Side-chain changes in a nanobody against a MIP18 family-like domain-containing protein

Target, MIP18 family-like domain-containing protein: MAFPTSEEILEKLKAIYDPEIPVNIVDLGLIYGVETDEENKKVIVTMTLTAPGCPLAQMIVQMVKETVSQMEGVEDVEVKVTFDPPWNINMISEEGKKILRMYGYDI

Starting nanobody binder, numbered sequentially along the chain: QLQLVESGGGLVQAGGSLRLSCTASGSTVSMGWFRQGPGKEREFVALILLLIDIIYYADSVKGRFTISRDNAKNTLYLQMNSLKSEDTAVYYCAAAVGIRSDEAVWGKGTRVTVSS

Backbone model:
């Protein structure tokens, strides 16, 4: 069975949206890195959150773990949450900013 | 402030169905269901992102649970079919009220007990 590349994993994560900001978590700048270990069938996702105190933020972590675990060839997923560097609004991609402007946000 | 009122919990046999309701007293940008089983951490069940109309389900409930909303009544529903004993939990309605808000609102919860 084919094991996914980091780029394929990152593309899959674009299906996950922030519960408060109508942009997927990749274009929002929440994914700091994706590491693969094909020998052990393991993926490590390093990510952050826009608001560490937001009660719904843990949904994002669960969704990342579940989404990657469903990919063919993946047997183990670790999600590392970090705030170094802290997320800021400039980490939003140009595509993410276009989406927010379409919804009327001043960004 | 925003209030969430849940209803519909109860005792049901495995294989049965329940429908949970959650009515919000004001505007939200997302609404969803979380649950906490005996001795477990609170876990995500289902969420709807109202601005972009996207629905998410936890893997453990896909194909069995359906989330829906009546916008006119500000009411979120969770149709739970093919219930299993592991679905036994207190189910909490949750909502995010705005972008860049640290305010999320939780209901008091409604108990679902699935007997084997």
């Amino acid at each position: 069975m084919a094991f996914p590349t980091s780029e394929e994993i990152l593309e899959k994560l674009k299906a996950i949206y922030d519960p408060e900001i109508p942009v997927n978590i990749v274009d929002l700048g929440l994914i700091y890195g994706v590491e693969t270990d094909e020998e052990n069938k393991k993926v490590i996702v390093t990510m952050t959150l826009t608001a560490p105190g937001c009660p719904l933020a843990q949904m994002i972590v669960q969704m990342v773990k579940e989404t990657v675990s469903q990919m063919e060839g993946v047997e183990d997923v670790e999600v590392k949450v970090t705030f170094d560097p802290p997320w800021n609004i400039n980490m939003i991609s140009e595509e993410g900013k276009k989406i927010l402007r379409m919804y009327g946000y001043d960004i | 402030q925003l209030q969430l009122v849940e209803s519909g919990g109860g005792l049901v046999q495995a294989g049965g169905s329940l429908r949970l309701s959650c009515t919000a007293s004001g505007s939200t940008v997302s609404m969803g269901w979380f649950r906490q089983g005996p001795g477990k951490e609170r876990e995500f069940v289902a969420l709807i992102l109202l601005l972009i109309d996207i629905i998410y389900y936890a893997d453990s409930v896909k194909g069995r649970f359906t989330i829906s909303r009546d916008n006119a009544k500000n009411t979120l529903y969770l149709q739970m079919n093919s219930l299993k004993s592991e679905d036994t939990a207190v189910y909490y309605c949750a909502a995010a009220v705005g972008i860049r808000s640290d305010e999320a609102v939780w209901g008091k919860g409604t108990r679902v007990t699935v007997s084997s």

All structures and binding effects described here were predicted by computation rather than measured.

Round 1. With Ile99→Pro, the binder was predicted to hold the target about as firmly as the starting sequence did. Proline lay against the same target loop residues as isoleucine, Ile21 and Tyr105, although binder Ala104 lost touch with target Pro55. One compact nonpolar side chain apparently could replace another in this setting. The start remained the parent sequence, the design on which the next mutation was made.

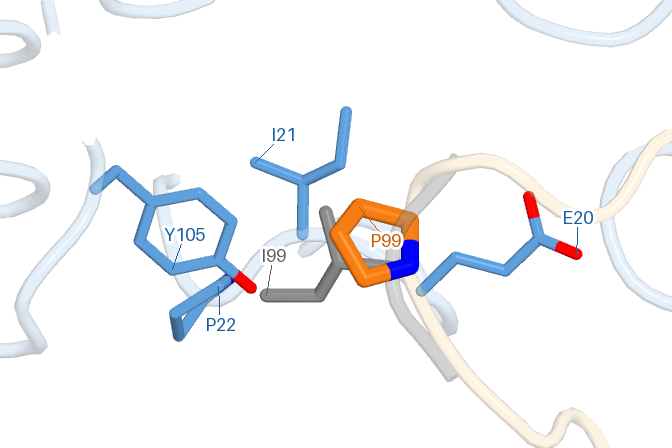
Ile99→Pro beside target Ile21, Pro22 and Tyr105, with the old side chain in gray, the new one in orange and target residues in blue. Here and below, any dashes link polar atoms that lie close in one sampled model; some don't hold up in repeat predictions, and the text doesn't count them.

Round 2. Following Arg100→Phe, predicted binding to the target was greatly enhanced. Arginine had only grazed target Glu20, whereas phenylalanine settled among target Ile21, Trp87, Leu100 and Tyr105. This hydrophobic cluster probably suited an uncharged ring much better than a charged group that is costly to take out of water. Binder Val29 also reached target Glu20, binder Tyr56 reached target Met59, and binder Leu51 replaced its neighbor Ile52 against target Tyr103. The variant became the parent sequence.

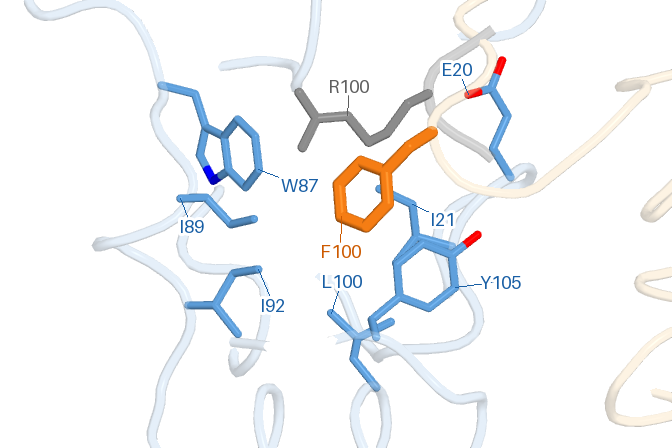
Arg100→Phe with target Glu20, Ile21, Trp87, Leu100 and Tyr105.

Round 3. The variant carrying Ile52→Met and Ile99→Asn was computed to bind more loosely than the parent sequence. Methionine kept the contact with target Tyr17 and added Pro22. Asparagine gave up isoleucine's packing against target Ile21, Pro22, Tyr103 and Tyr105 for a backbone hydrogen bond to Glu20, and binder Phe100 parted from target Leu100. The loss of nonpolar contact at position 99 seemed the likelier cause, but the mutations were not tested apart. Neither was kept.

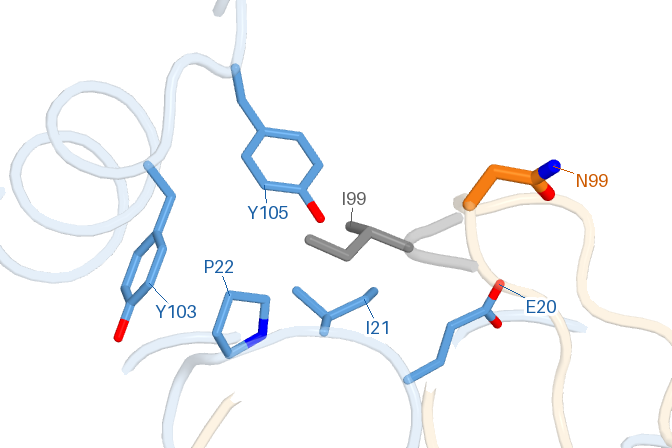
Ile99→Asn with target Glu20, Ile21, Pro22, Tyr103 and Tyr105.

Round 4. The expected effect of Ala104→Gly was that binding became neither stronger nor weaker. Alanine had rested on Pro55 and Leu56 in a target helix, while glycine merely brushed Pro55. Binder Ala94 gained contact with target Leu56 as binder Trp106 lost it, and binder Tyr56 shed some packing. The alanine methyl group appeared to contribute little, and the parent sequence stayed as it was.

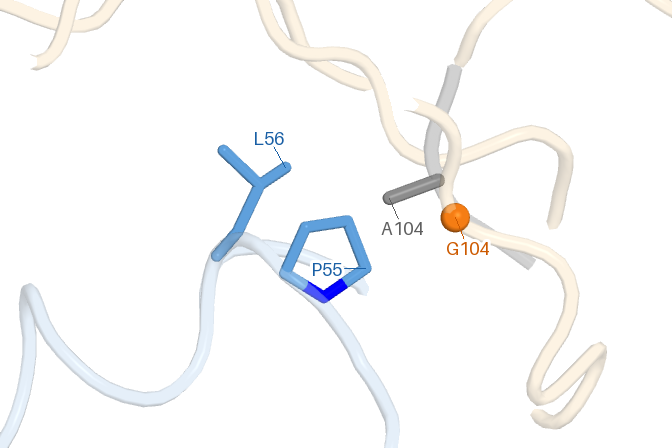
Ala104→Gly next to target Pro55 and Leu56.

Round 5. With Leu51→Gln and Ala94→Leu, the modelled binder held the target far less firmly. Glutamine stayed against target Pro22 but lost Tyr103, while the larger side chain at 94 made fuller contact with target Leu56. Binder Val29 left target Glu20, and binder Asp59 lost its hydrogen bond to target Gln70. Either polarity at 51 or crowding at 94 could have been responsible, and both mutations were dropped.

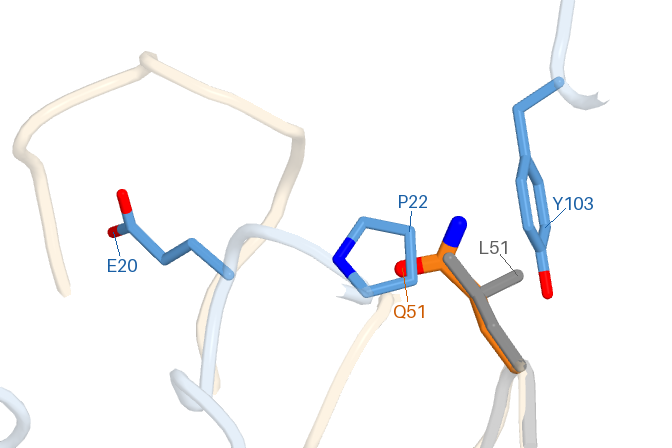
Leu51→Gln near target Glu20, Pro22 and Tyr103.

Round 6. Following Ile99→Phe, computed binding was reduced. The ring retained target Pro22 and Tyr103 and reached Leu100, but let go of Ile21 and Tyr105. Binder Leu51 also lost its hold on target Pro22 and Tyr103, which suggested that the bulkier residue competed with it for the same surface. The parent sequence kept isoleucine.

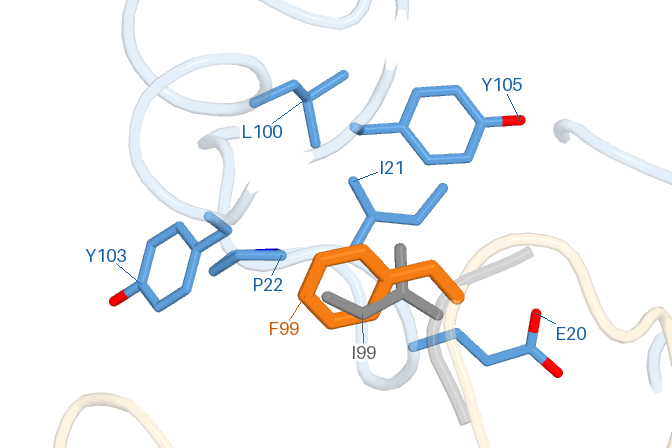
Ile99→Phe with target Ile21, Pro22, Leu100, Tyr103 and Tyr105.

Round 7. The Phe100→Tyr variant was predicted to bind much more loosely than the parent sequence. Tyrosine touched target Ile89 in place of the Ile21, Trp87, Leu100 and Tyr105 cluster. Next door, binder Ile99 lost target Pro22 and Tyr103, and binder Asp102 lost its backbone hydrogen bond to target Glu20. The added hydroxyl may have been hard to accommodate in this version of the binder loop, shifting the ring and its neighbors. Phenylalanine was retained.

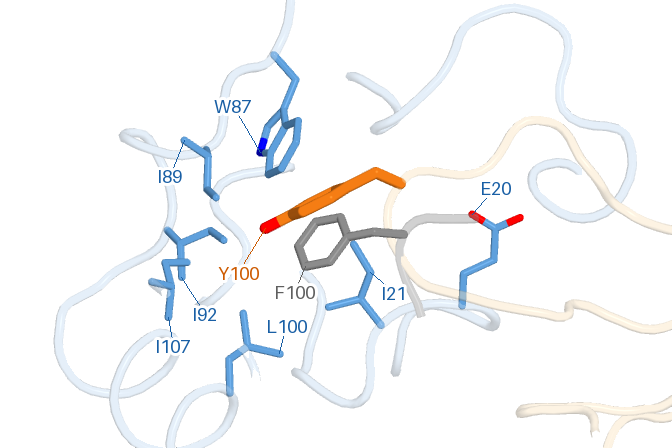
Phe100→Tyr with target Ile21, Trp87, Ile89 and Leu100.

Round 8. The predicted effect of Ala95→Leu was much weaker binding. Alanine had been only marginally in touch with target Leu56, and leucine found no consistent partner on the target. Contacts shifted elsewhere, with some gained but those of binder Val29 with target Glu20, binder Leu49 with target Tyr17 and binder Tyr56 with target Met59 lost. Direct contacts did not explain so large a drop, though the extra bulk may have disturbed the nanobody's own packing. The mutation was discarded.

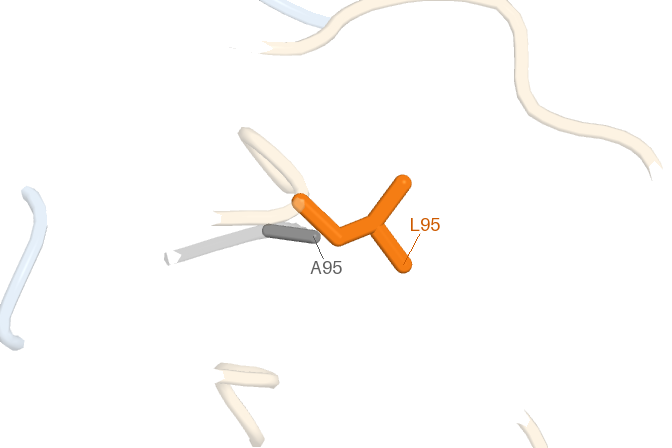
Ala95→Leu, with no target residue near enough to be drawn.

Round 9. With Ala104→Glu, the binder was expected to hold the target more firmly. Glutamate preserved the packing against target Pro55 and Leu56 and added a hydrogen bond to the Leu56 backbone, although binder Trp106 slipped off that leucine. A carboxylate can accept a hydrogen bond from an exposed backbone amide. Neither alanine nor glycine offers such a group, which plausibly explained the gain. This variant became the parent sequence.

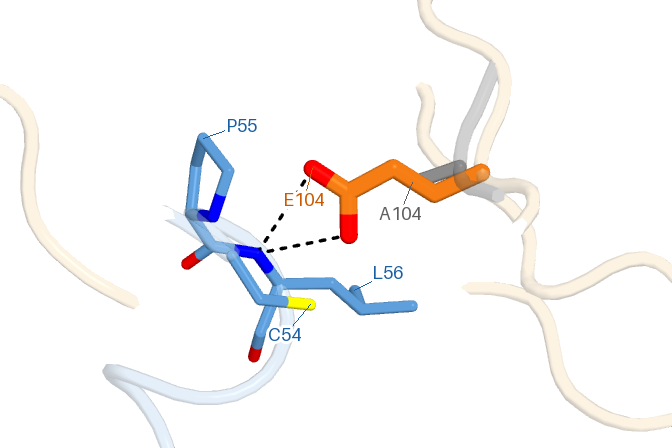
Ala104→Glu beside target Cys54, Pro55 and Leu56.

Round 10. Following Phe100→Tyr, now in the binder carrying Glu104, predicted binding was sharply reduced. The ring again ended up against target Ile89, having left Ile21, Leu100 and Tyr105. Binder Ile99 lost both its packing with target Tyr103 and its backbone hydrogen bond to target Tyr105. The new bond at position 104 evidently did not offset this disturbance, and the parent sequence was unchanged.

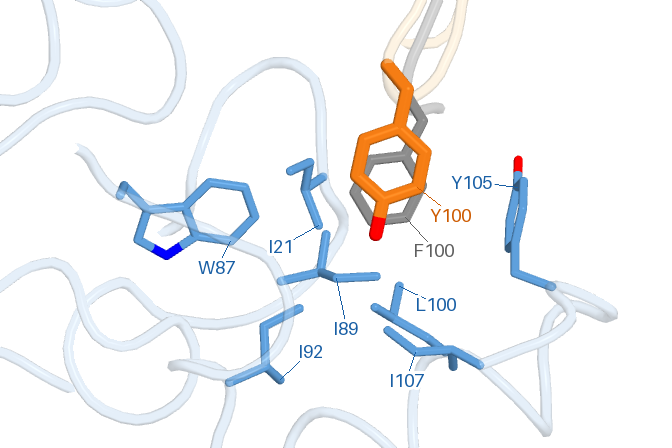
Phe100→Tyr with target Ile21, Ile89, Leu100 and Tyr105.

Round 11. The Ile99→Phe variant of this same parent sequence was computed to bind far more loosely. This time phenylalanine lay against target Ile21, Pro22 and Tyr105, but lacked isoleucine's contact with Tyr103 and its backbone hydrogen bond to Tyr105. Binder Val29 came away from target Glu20, and binder Phe44 lost a backbone hydrogen bond to target Gln62. As in round 6, the ring seemed unable to fit without costing other contacts, and it was not kept.

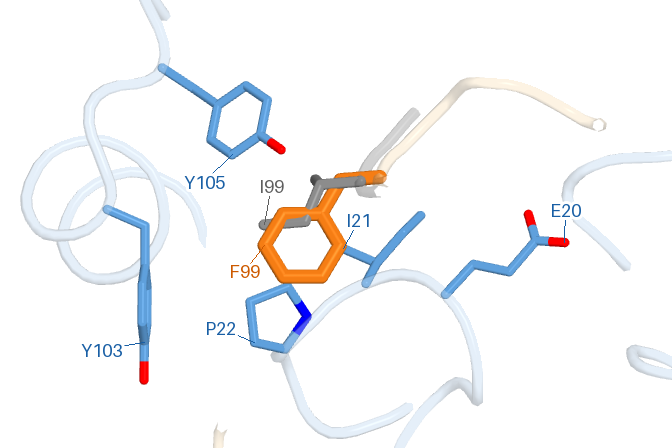
Ile99→Phe near target Ile21, Pro22, Tyr103 and Tyr105.

Round 12. The modelled effect of Val29→Asn was that binding became much weaker. Valine had leaned on target Glu20, which asparagine scarcely reached. Binder Phe100 picked up target Ile89, while binder Ile99 lost target Tyr103 and the backbone hydrogen bond to target Tyr105. The small nonpolar valine may therefore have helped to seat the binder loop containing positions 99 and 100. It stayed in the parent sequence.

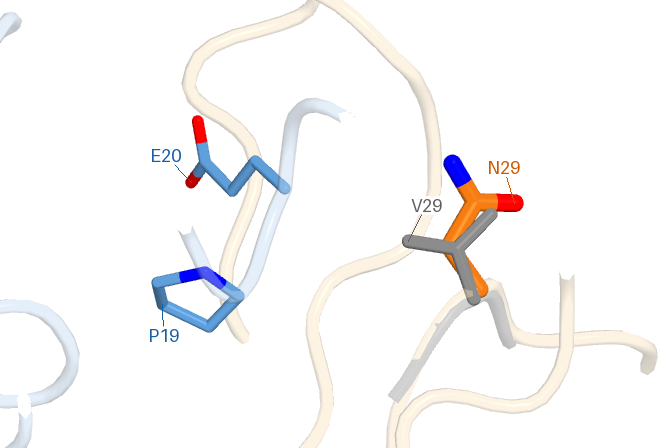
Val29→Asn next to target Pro19 and Glu20.

Round 13. With Leu51→Tyr, the binder was predicted to hold the target less firmly. Tyrosine remained on target Pro22 and formed hydrogen bonds to the backbone of target Asp18 and Ile21, and binder Phe100 gained a backbone hydrogen bond to target Glu20. However, position 51 lost target Tyr103, and binder Val29 lost target Glu20. The new polar contacts apparently did not repay the missing packing, so leucine was retained.

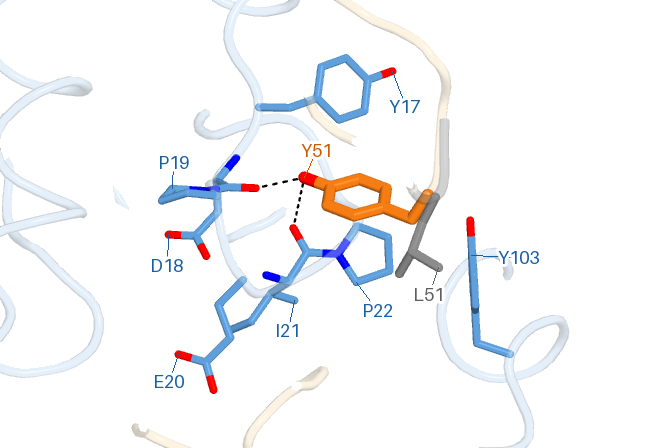
Leu51→Tyr with target Asp18, Ile21, Pro22 and Tyr103.

Round 14. Following Ile99→Leu and Glu104→Ser, computed binding was greatly reduced. Leucine still touched target Pro22 and Tyr105 but lost Tyr103 and the backbone hydrogen bond to Tyr105. The short serine still touched target Leu56 but lost Pro55 and the hydrogen bond to the Leu56 backbone. Binder Val29 and Ser30 also lost packing against target Glu20 and Pro19, respectively. The cost could not be divided between the mutations, and neither was carried forward.

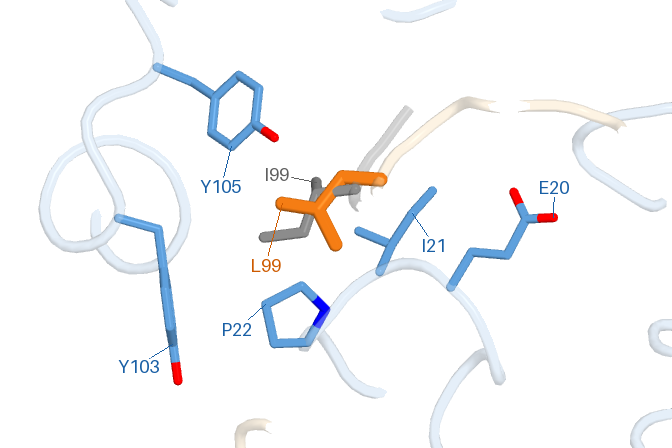
Ile99→Leu beside target Pro22, Tyr103 and Tyr105.

Round 15. The variant carrying Leu49→Gln and Asp102→Gly was predicted to bind more tightly than the parent sequence. Glutamine stayed on target Pro19 and traded packing against Tyr17 for a hydrogen bond to the Asp18 backbone. Glycine kept a backbone hydrogen bond to target Glu20 while removing a negative charge from beside that acidic residue. Binder Phe100 gained a backbone hydrogen bond to target Glu20, and binder Phe44 lost one to target Gln62. The new bonds, the relief of repulsion or both may have helped, and the pair entered the parent sequence together.

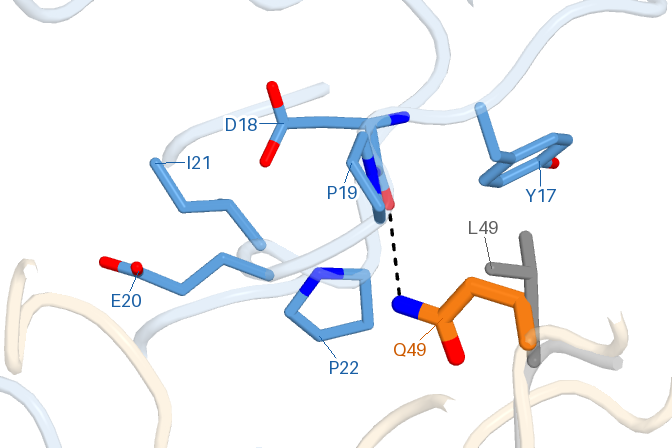
Leu49→Gln near target Tyr17, Asp18 and Pro19.

Round 16. The expected effect of Ile52→Val with Phe100→Tyr was little change in binding. Valine kept target Tyr17 and added Pro22. Tyrosine lost target Leu100, Tyr105 and the backbone hydrogen bond to Glu20, but lay against Ile21 and Trp87 rather than moving to Ile89. Staying partly within the cluster may have spared it the penalty of rounds 7 and 10. Whether Val52 or the mutations of round 15 allowed this in the binder was unresolved. The parent sequence was left as it was.

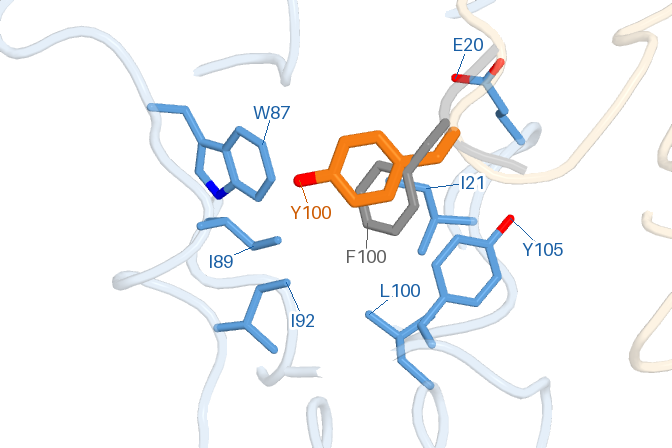
Phe100→Tyr with target Glu20, Ile21, Trp87, Leu100 and Tyr105.

Round 17. With Val29→His and Ser101→Lys, the modelled binder held the target much less firmly. Histidine only skimmed target Pro19, Glu20 and Tyr105, and lysine lost serine's backbone hydrogen bond to Glu20 without forming a lasting salt bridge. Binder Phe100 gained target Ile89 and Ile92, while binder Ile99 lost target Tyr103 and its bond to target Tyr105. The resemblance to round 12 pointed toward position 29, though lysine could also have contributed. Both mutations were dropped.

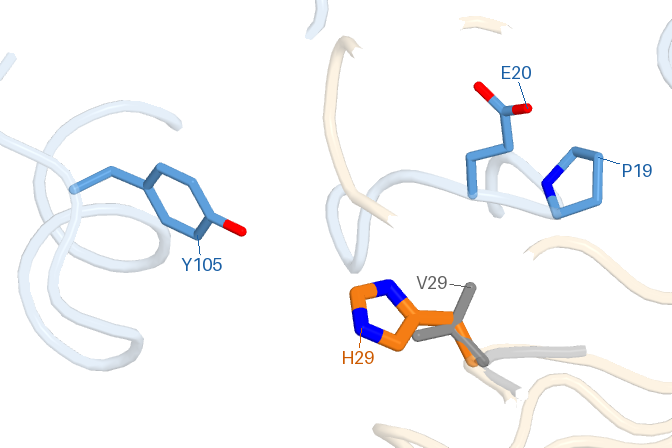
Val29→His with target Pro19, Glu20 and Tyr105.

Round 18. Following Gly102→Ser, predicted binding was essentially unaltered. Serine made the same backbone hydrogen bond to target Glu20, and no other contacts changed. Glycine's particular flexibility thus seemed unnecessary, since another small uncharged residue served about as well. The parent sequence kept glycine.

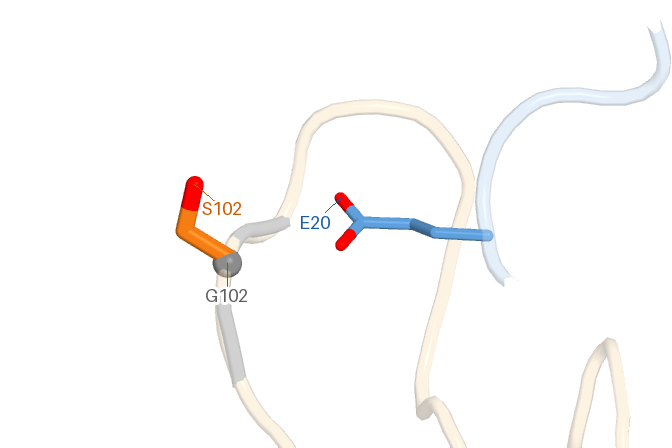
Gly102→Ser beside target Glu20.

Round 19. The Gly98→His variant was computed to bind on a par with the parent sequence. Both residues had only glancing contact with target Glu20, and the sole change elsewhere was that binder Phe100 also reached target Ile89. The position appeared to have room for a larger side chain without offering it a partner. The mutation was not adopted.

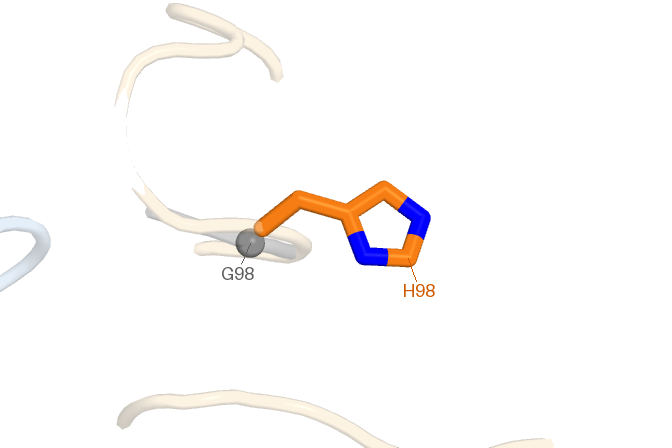
Gly98→His, with no target residue near enough to be drawn.

The best design overall was that of round 15, which differed from the start by Leu49→Gln, Arg100→Phe, Asp102→Gly and Ala104→Glu. It was predicted to bind far better than the start, and its interface was modelled with confidence.

Final sequence: QLQLVESGGGLVQAGGSLRLSCTASGSTVSMGWFRQGPGKEREFVALIQLLIDIIYYADSVKGRFTISRDNAKNTLYLQMNSLKSEDTAVYYCAAAVGIFSGEEVWGKGTRVTVSS

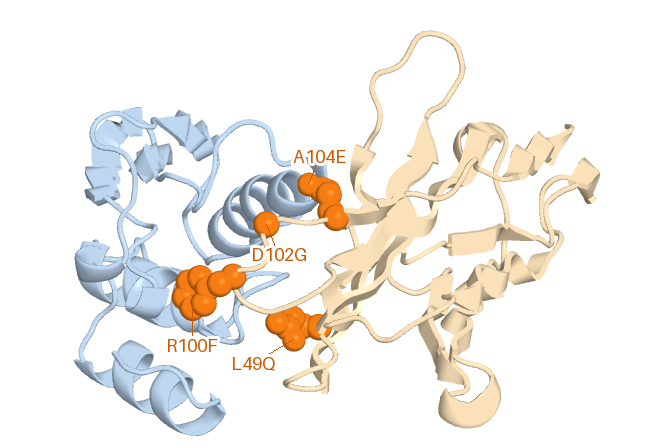
The whole final complex, with the target in pale blue, the binder in pale orange and the side chains that differ from the start as orange spheres.

Taken together, the predictions favored a binder that covered the target loop from Tyr17 to Pro22 and the hydrophobic surface beside it. The largest gain came from phenylalanine at binder position 100, against target Ile21, Leu100 and Tyr105. Position 99 favored a compact nonpolar residue: isoleucine, which proline matched in the starting background. Valine at 29, against target Glu20, and leucine at 51, against target Pro22 and Tyr103, were preferred to the more polar replacements tried.

The favored polar side chains bonded to the target backbone while keeping some packing: binder Glu104 at target Leu56 and, as part of a pair, binder Gln49 at target Asp18. Small uncharged residues suited position 102, close to the acidic target Glu20. Binder Phe34, Phe44, Leu47, Tyr56 and Trp106 covered the helical target surface of Pro55, Leu56, Met59 and Met63, while binder Ser30 and Asp59 made hydrogen bonds to target Pro19 and Gln70, respectively. None of these was varied, so their preferences remained untested.

The predictions disfavored phenylalanine at binder position 99, leucine at 95, asparagine at 29 and tyrosine at 51, where added hydrogen bonds came at the expense of packing. At position 100 they disfavored arginine, and they tolerated tyrosine in only one combination, leaving a plain nonpolar ring as the safest choice there.